Shaping a nanobody against a DUF1844 protein

A glutamate stood out from one helix of the target, offering both a carboxylate for hydrogen bonds and a short carbon stem to lean against. The target was a DUF1844 domain-containing protein from a Euryarchaeota archaeon.

Its sequence was: MSDEEFFNNEDSYRFFQLVHMFQRTVMMNLGLMEYEGERFYDLNEAKEGIELLRMLQKKTAGNLDDKETKILSGVISEVQMAFVSAPEREVEYNKNKEEEEKIKQAFTNPKDGPAETILEEE

The starting nanobody was: EVQLVESGGGLVQPGRSLTLSCAASGFTFSIYTMGWYRQAPGKQRELVAAIGLSWTIYADSVKGRFTISRDNAKNSIYLQMNSLRPEDTALYYCAASEYYDFPFFRYWGQGTQVTVSS

This is the structural model for those sequences.
């Protein structure tokens, strides 16, 4: 599908490519996205990404149209809310990871491996 | 498989209202940017409205008349179209943009026809 779509000029498109690059980086560092199969959690890097987005908002003030302004403000709000709730999510993630490890250890024990006993019966 | 299914199109008289719906499946709906596009005969496809998690935007030609909304529990978006005009006649598409990749929309529905005519 063509990606000629929303904006009247190519600089708006490039602007949001940059904005979303930082947004994805923040979300990755908050443990909400994986990169190449690995999960990351680094609040300092997430905070820096948010500050870069806020700096971009300040430096472009007065030069964005209404649509651009609303999207950027929304993106910043989204990453700020994710940042504030990140420590609680990380505690819960670590609890669930420990429980998954206990369950996975149970399934790798030969006497308790149901997937191995079911596979290829026919 | 990602699927977007539009509904609610039809023939209406100018000045009337119509609500479009789009049901989504096959992806984690709550983290996607969703949008409505339209294409009139002989014209390029144009964005009508888009909705993220914390923002909405509209084309200038529909602002104040159309409202986009989302219901994450039903994996659906809606387009409330009021004060319809003949120039709103088009095939309306639902679209989804993954991985915080707006304005790139990767998934598209087949469209629902809206015709505004006397």
């Amino acid at each position: 599908m063509s990606d000629e779509e929303f904006f009247n000029n190519e600089d708006s498109y490039r602007f949001f490519q940059l904005v979303h690059m930082f947004q994805r980086t923040v979300m990755m560092n908050l443990g909400l996205m994986e990169y190449e199969g690995e999960r990351f959690y680094d609040l300092n890097e997430a905070k820096e990404g948010i500050e870069l987005l806020r700096m971009l908002q300040k430096k472009t003030a007065g030069n964005l149209d209404d649509k651009e302004t609303k999207i950027l403000s929304g993106v910043i709000s989204e990453v700020q809310m994710a940042f504030v709730s990140a420590p609680e999510r990380e505690v819960e993630y670590n609890k669930n990871k420990e429980e998954e490890e206990k369950i996975k250890q149970a399934f790798t024990n030969p006497k308790d491996g149901p997937a191995e006993t079911i596979l290829e019966e026919e | 498989e990602v699927q977007l299914v539009e509904s609610g199109g039809g023939l209406v008289q100018p000045g009337r209202s119509l609500t479009l719906s789009c049901a989504a499946s096959g992806f984690t709906f709550s983290i996607y940017t969703m949008g409505w596009y339209r294409q009139a005969p002989g014209k390029q496809r144009e964005l009508v409205a888009a909705i993220g998690l914390s923002w909405t935007i509209y084309a200038d030609s529909v602002k104040g008349r159309f409202t986009i909304s989302r219901d994450n529990a039903k994996n659906s978006i809606y387009l409330q179209m009021n004060s319809l005009r003949p120039e709103d006649t088009a095939l309306y598409y639902c679209a989804a943009s993954e991985y915080y990749d707006f304005p790139f929309f990767r998934y598209w529905g087949q469209g629902t026809q809206v015709t505004v005519s006397s």

All structures and binding effects here came from computation, not measurement. Numbering ran sequentially along each chain, following no antibody scheme.

That glutamate, target Glu78, initially hydrogen-bonded to the backbone of the binder's CDR2 loop, while CDR3 lay across target His20, Gln23 and Arg24. Each variant was made from the best binder so far, the incumbent.

The variant p.Trp55Gln + p.Ile57Tyr + p.Tyr58Trp + p.Phe104Tyr was evaluated for binding, and the predicted call was unfavorable. No reliable pose emerged. Binder Trp55 and Ile57 had both covered target Ile71, so a polar replacement beside a bulkier one may have spoiled that hydrophobic fit.

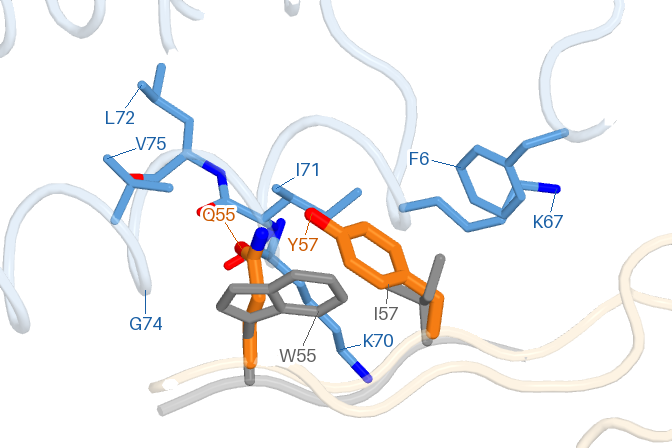
Changes p.Trp55Gln + p.Ile57Tyr on the earlier pose near target Ile71 and Gly74, with old side chains gray, new ones orange and target residues blue. These views use one predicted model apiece and draw its polar contacts as dashes; some don't hold up in repeat predictions, and the text doesn't count them.

Under p.Thr33Arg + p.Ser54Glu + p.Tyr100Asp + p.Phe104Trp, predicted affinity moved sharply upward, and this became the incumbent. The pose shifted. The longer binder Glu54 added target Ser77 and Met81 to serine's contacts. Where phenylalanine had found no steady partner, binder Trp104 met target Phe6 and Phe7 and made a backbone hydrogen bond with Asp3. Binder Asp100 took over from Asp101 the salt bridge to target Arg24. Broader packing plausibly helped, though no change was isolated.

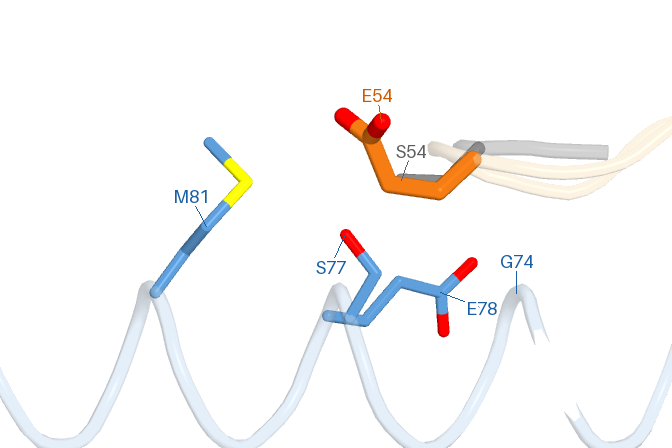
Change p.Ser54Glu beside target Ser77, Glu78 and Met81.

The loop changes p.Glu54Ala + p.Asp100Tyr + p.Trp104Phe greatly weakened predicted binding. Alanine only grazed target Ser77 and Met81, tyrosine gave up the salt bridge, and phenylalanine left target Phe6 and Phe7 for Tyr13 and Gln17.

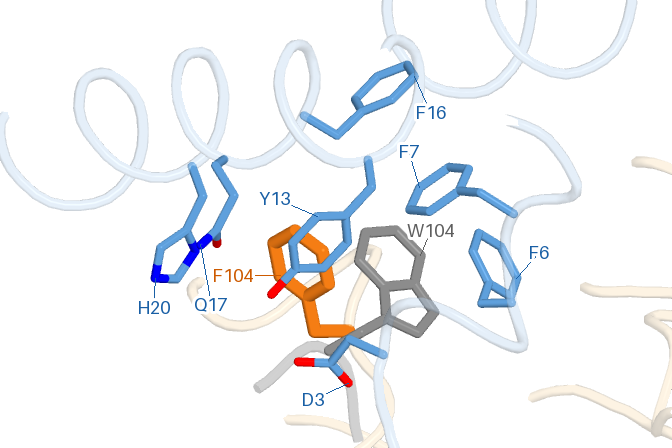
Change p.Trp104Phe near target Phe6, Phe7 and Tyr13.

For p.Arg33Ile + p.Tyr99Asp + p.Pro103Leu, the computed call was strongly unfavorable. The binder could not be placed with confidence. Its Tyr99 had rested against target Gln23, Met27 and Met33, a largely greasy surface that probably suited a small, charged aspartate poorly.

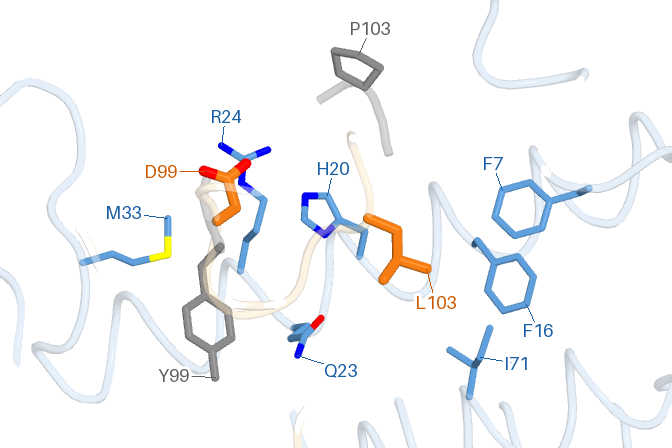
Changes p.Tyr99Asp + p.Pro103Leu on the earlier pose near target His20 and Met33.

With p.Glu54Tyr + p.Ile57Thr + p.Tyr99Leu, modelled affinity fell steeply. Binder position 54 lost target Gly74, the smaller threonine lost target Ile71, and leucine kept the target's two methionines but lost Gln23 and His20. These scattered losses may have added up.

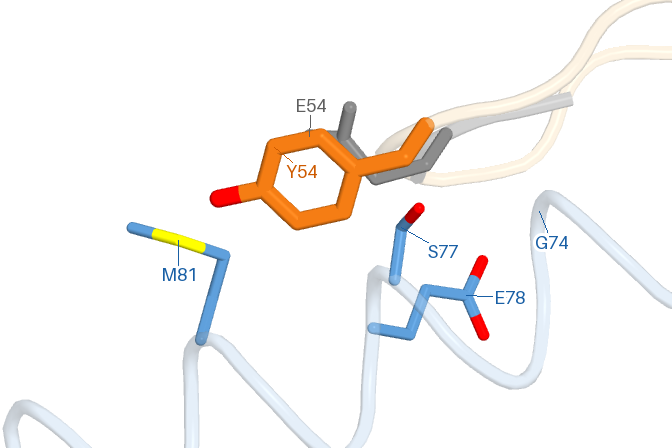
Change p.Glu54Tyr beside target Gly74 and Met81.

Spanning all three loops, p.Ser30Asn + p.Gly52Ser + p.Glu54Arg + p.Trp104Phe was predicted to weaken binding severely. No dependable pose remained. Reversing the charge at binder position 54 and shrinking the ring against target Phe6 and Phe7 were both plausible causes.

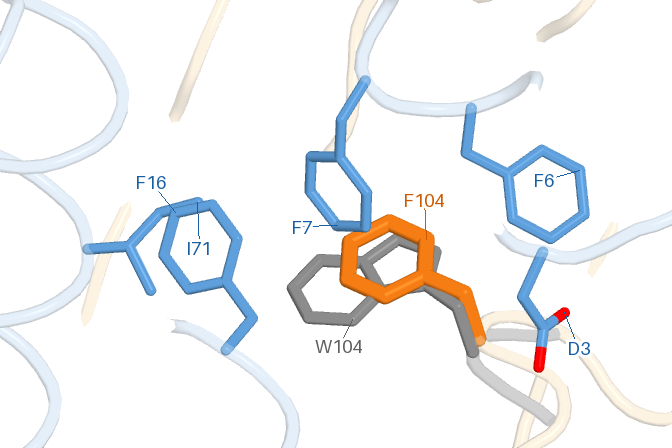
Change p.Trp104Phe on the earlier pose near target Phe6 and Phe7.

When p.Tyr58Asp + p.Phe102Gln + p.Pro103Ser was evaluated, the predicted call was favorable, and all three changes were carried forward. The contacts did not explain why. Binder position 102 lost its packing against target Gln17 and His20, serine found no steady partner, and aspartate, despite its complementary charge, only brushed target Lys67, as tyrosine had.

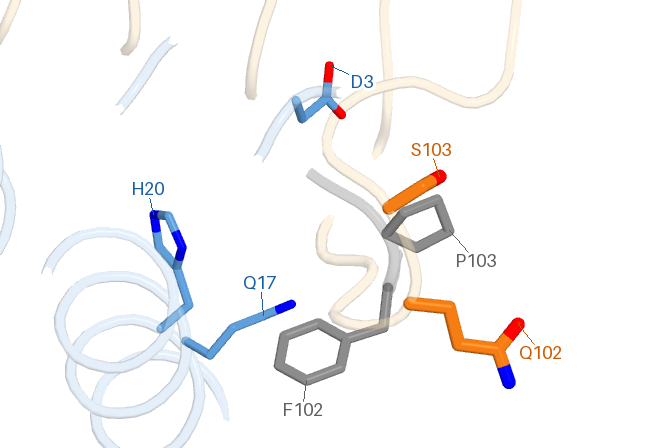
Changes p.Phe102Gln + p.Pro103Ser near target Asp3, Gln17 and His20.

Under p.Phe29Asp + p.Tyr32Glu + p.Leu53Ile, predicted affinity rose, giving a new incumbent. Binder Glu32 kept a hydrogen bond to target Gln23 but brought a like charge near Glu78. That target glutamate lost its hydrogen bonds to binder positions 32, 53, 54 and 55, while gaining one, with packing, from binder Tyr99. The new partnership may have compensated. Binder position 29 stayed out of contact.

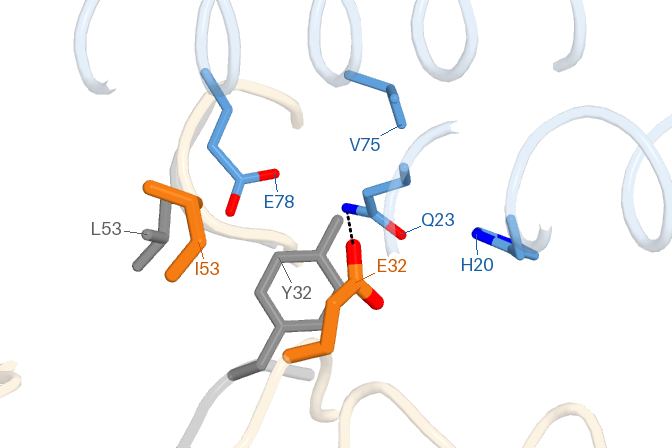
Changes p.Tyr32Glu + p.Leu53Ile near target Gln23 and Glu78.

The binder changes p.Arg33Ser + p.Asp58Glu + p.Tyr99Met greatly weakened computed binding and left the pose uncertain. The first two positions had hardly reached the target, so suspicion fell on losing the tyrosine, whose hydroxyl methionine could not replace.

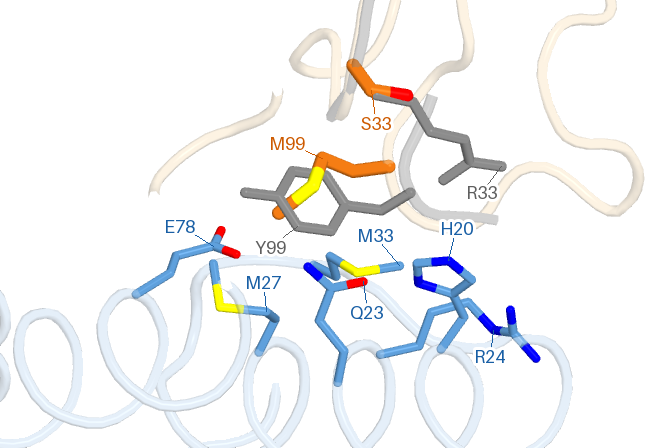
Changes p.Tyr99Met + p.Arg33Ser on the earlier pose near target His20 and Glu78.

For p.Glu32Tyr + p.Asp58Tyr + p.Asp100Tyr, the predicted verdict was unfavorable. Binder Tyr32 regained its hydrogen bond to target Glu78, and binder Tyr100 reached the backbone of target Glu34. Yet binder Tyr99 lost its hold on Glu78, suggesting that the tyrosines at 32 and 99 competed for one partner.

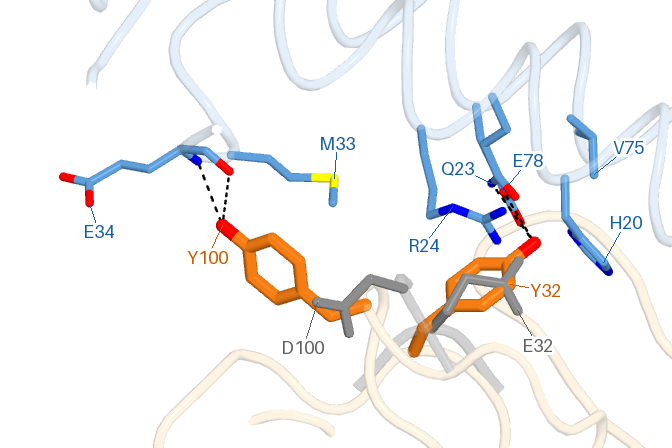
Changes p.Glu32Tyr + p.Asp100Tyr near target Gln23, Glu34 and Glu78.

Under p.Thr56Ser + p.Asp58Thr + p.Tyr99His, expected affinity dropped sharply. The first two positions remained peripheral. Histidine still hydrogen-bonded to target Glu78 but no longer lay against Gln23, Met27 or Met33, so the polar bond alone seemed insufficient.

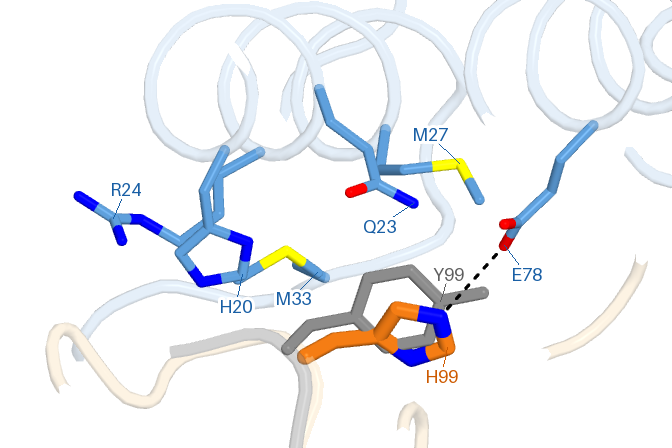
Change p.Tyr99His near target Met27, Met33 and Glu78.

The interface changes p.Glu54His + p.Ile57Trp + p.Tyr99His + p.Trp104Ile severely weakened predicted binding. Without a trustworthy pose, blame could not be divided. All four original residues had packed extensively, with binder Trp104 by then also reaching target His20 and Ile71.

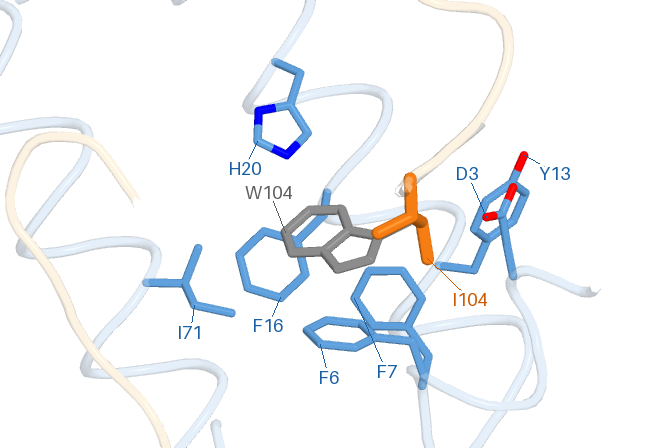
Change p.Trp104Ile on the earlier pose near target Phe6, Phe7 and Ile71.

On evaluation of p.Ile57Gln + p.Ala59Trp + p.Gln102Asn + p.Ser103Arg, the computed call was strongly unfavorable, and the pose was unresolved. Of these binder residues, only Ile57 had been well seated, against target Phe6, Lys67, Lys70 and Ile71. Polar glutamine may have matched their hydrocarbon surfaces poorly.

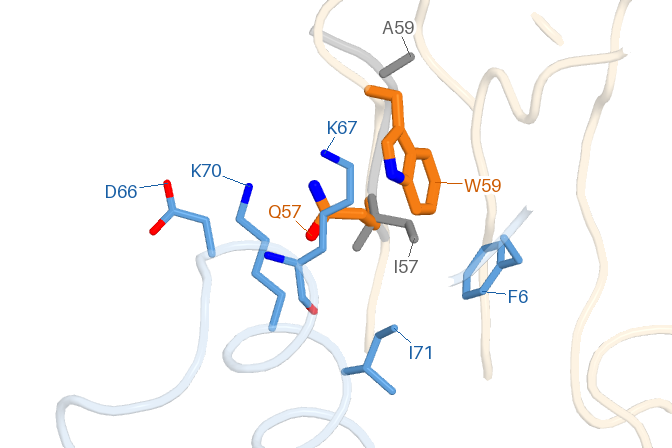
Changes p.Ile57Gln + p.Ala59Trp on the earlier pose near target Lys67 and Ile71.

With p.Ile53Arg + p.Tyr99Asn + p.Gln102Arg, predicted affinity moved far downward. Binder Arg53 gained a salt bridge to target Glu78, but binder Asn99 retained only target Met33. The new charge pair apparently could not repay the lost aromatic contacts.

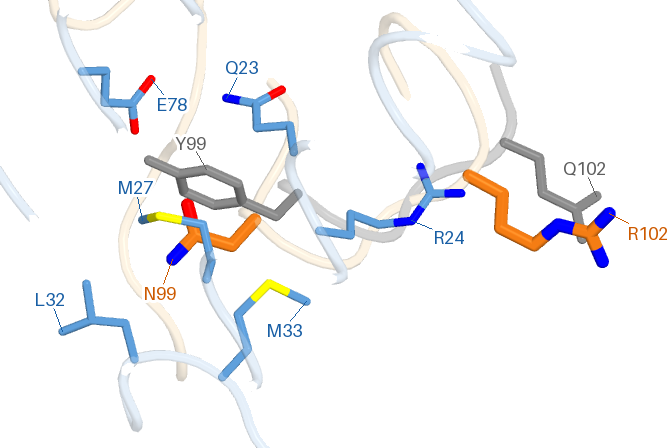
Changes p.Tyr99Asn + p.Gln102Arg near target Arg24, Met33 and Glu78.

The reversions p.Glu32Tyr + p.Glu54Ser + p.Asp58Tyr + p.Gln102Phe greatly weakened modelled binding. Serine recovered a backbone hydrogen bond to target Glu78 but fell short of Ser77 and Met81, and binder Tyr99 again lost Glu78. Both losses probably mattered.

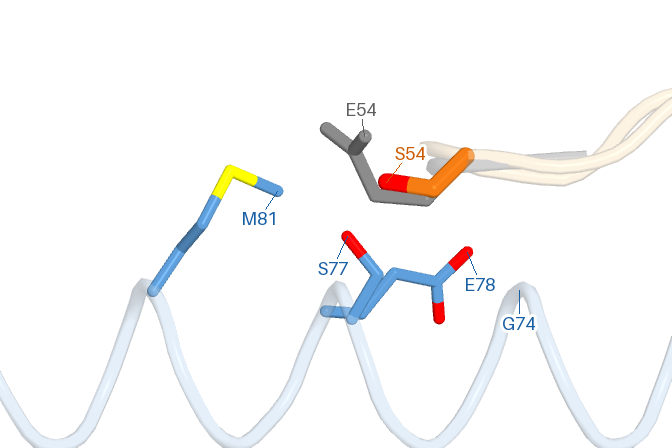
Change p.Glu54Ser beside target Ser77, Glu78 and Met81.

For p.Ile53Leu + p.Tyr99Met + p.Phe105Leu, the predicted call was unfavorable. Methionine preserved packing against target Gln23, Met27 and Met33 but lost Glu78. CDR2 regained hydrogen bonds to that glutamate and binder Leu105 reached target Phe6, perhaps explaining why this variant suffered less than the earlier one with methionine.

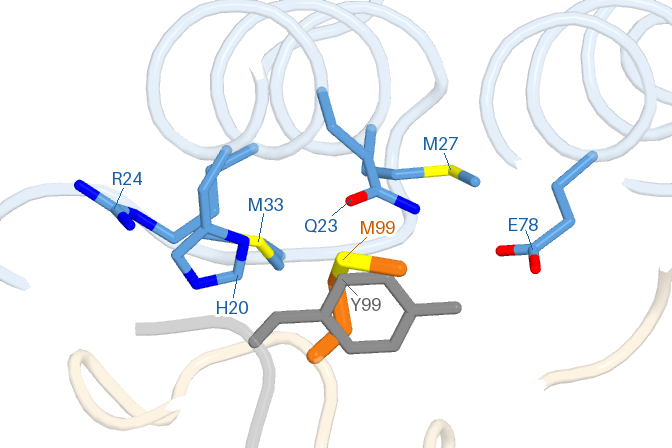
Change p.Tyr99Met near target Met27, Met33 and Glu78.

The loop changes p.Ile53Lys + p.Trp55Tyr + p.Gln102Tyr were predicted to weaken binding greatly. The contacts offered little explanation: lysine still lay against target Glu78, binder Tyr55 still covered target Ile71 and Gly74, and binder position 102 stayed marginal.

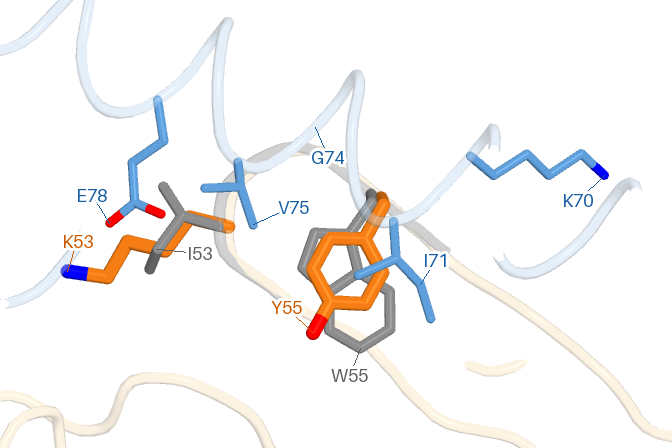
Changes p.Trp55Tyr + p.Ile53Lys near target Ile71, Gly74 and Glu78.

Under p.Ile53Leu + p.Glu54Ser + p.Asp58Tyr + p.Trp104Phe, computed affinity fell steeply. Backbone hydrogen bonds to target Glu78 returned, but serine lost target Ser77 and Met81, and phenylalanine lost target Phe6, His20 and Ile71 while gaining Phe16. The smaller side chains seemingly covered too little.

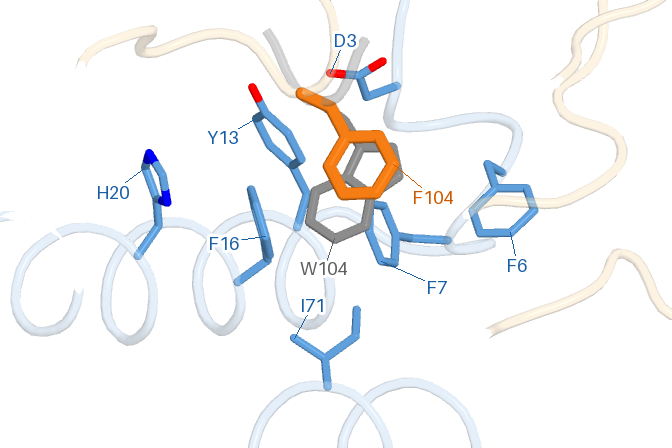
Change p.Trp104Phe near target Phe6, Phe16 and Ile71.

The best design overall therefore carried p.Phe29Asp + p.Tyr32Glu + p.Thr33Arg + p.Leu53Ile + p.Ser54Glu + p.Tyr58Asp + p.Tyr100Asp + p.Phe102Gln + p.Pro103Ser + p.Phe104Trp. It was predicted to bind far better than the start, with a confidently modelled interface.

Its sequence was: EVQLVESGGGLVQPGRSLTLSCAASGFTDSIERMGWYRQAPGKQRELVAAIGIEWTIDADSVKGRFTISRDNAKNSIYLQMNSLRPEDTALYYCAASEYDDQSWFRYWGQGTQVTVSS

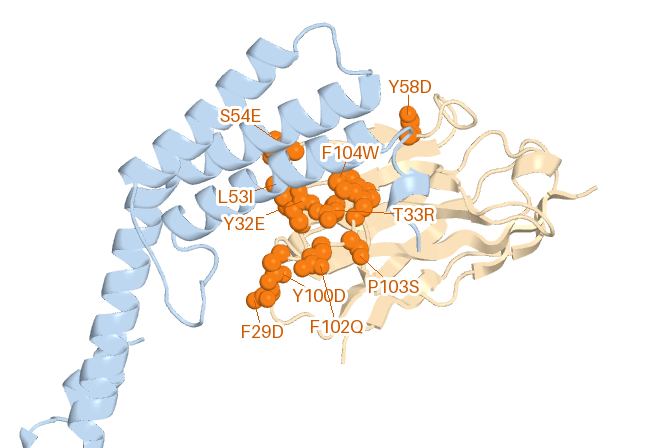
The final complex, with the target pale blue, the binder pale orange and changed side chains as orange spheres.

The predictions favored a binder with two aromatic anchors in CDR3: Tyr99, lying against target Met27 and Met33 while hydrogen-bonding to Glu78, and Trp104, spreading over target Phe6, Phe7, His20 and Ile71. In CDR2, they favored Glu54 reaching along the target helix to Met81, with hydrophobic Trp55 and Ile57 around target Ile71. Since changes always came in groups, these preferences remained inferences. The predictions went against variants that shrank the anchors, replaced binder Glu54 or made position 57 polar, and extra hydrogen bonds or a salt bridge to target Glu78 did not rescue those that surrendered packing at these positions.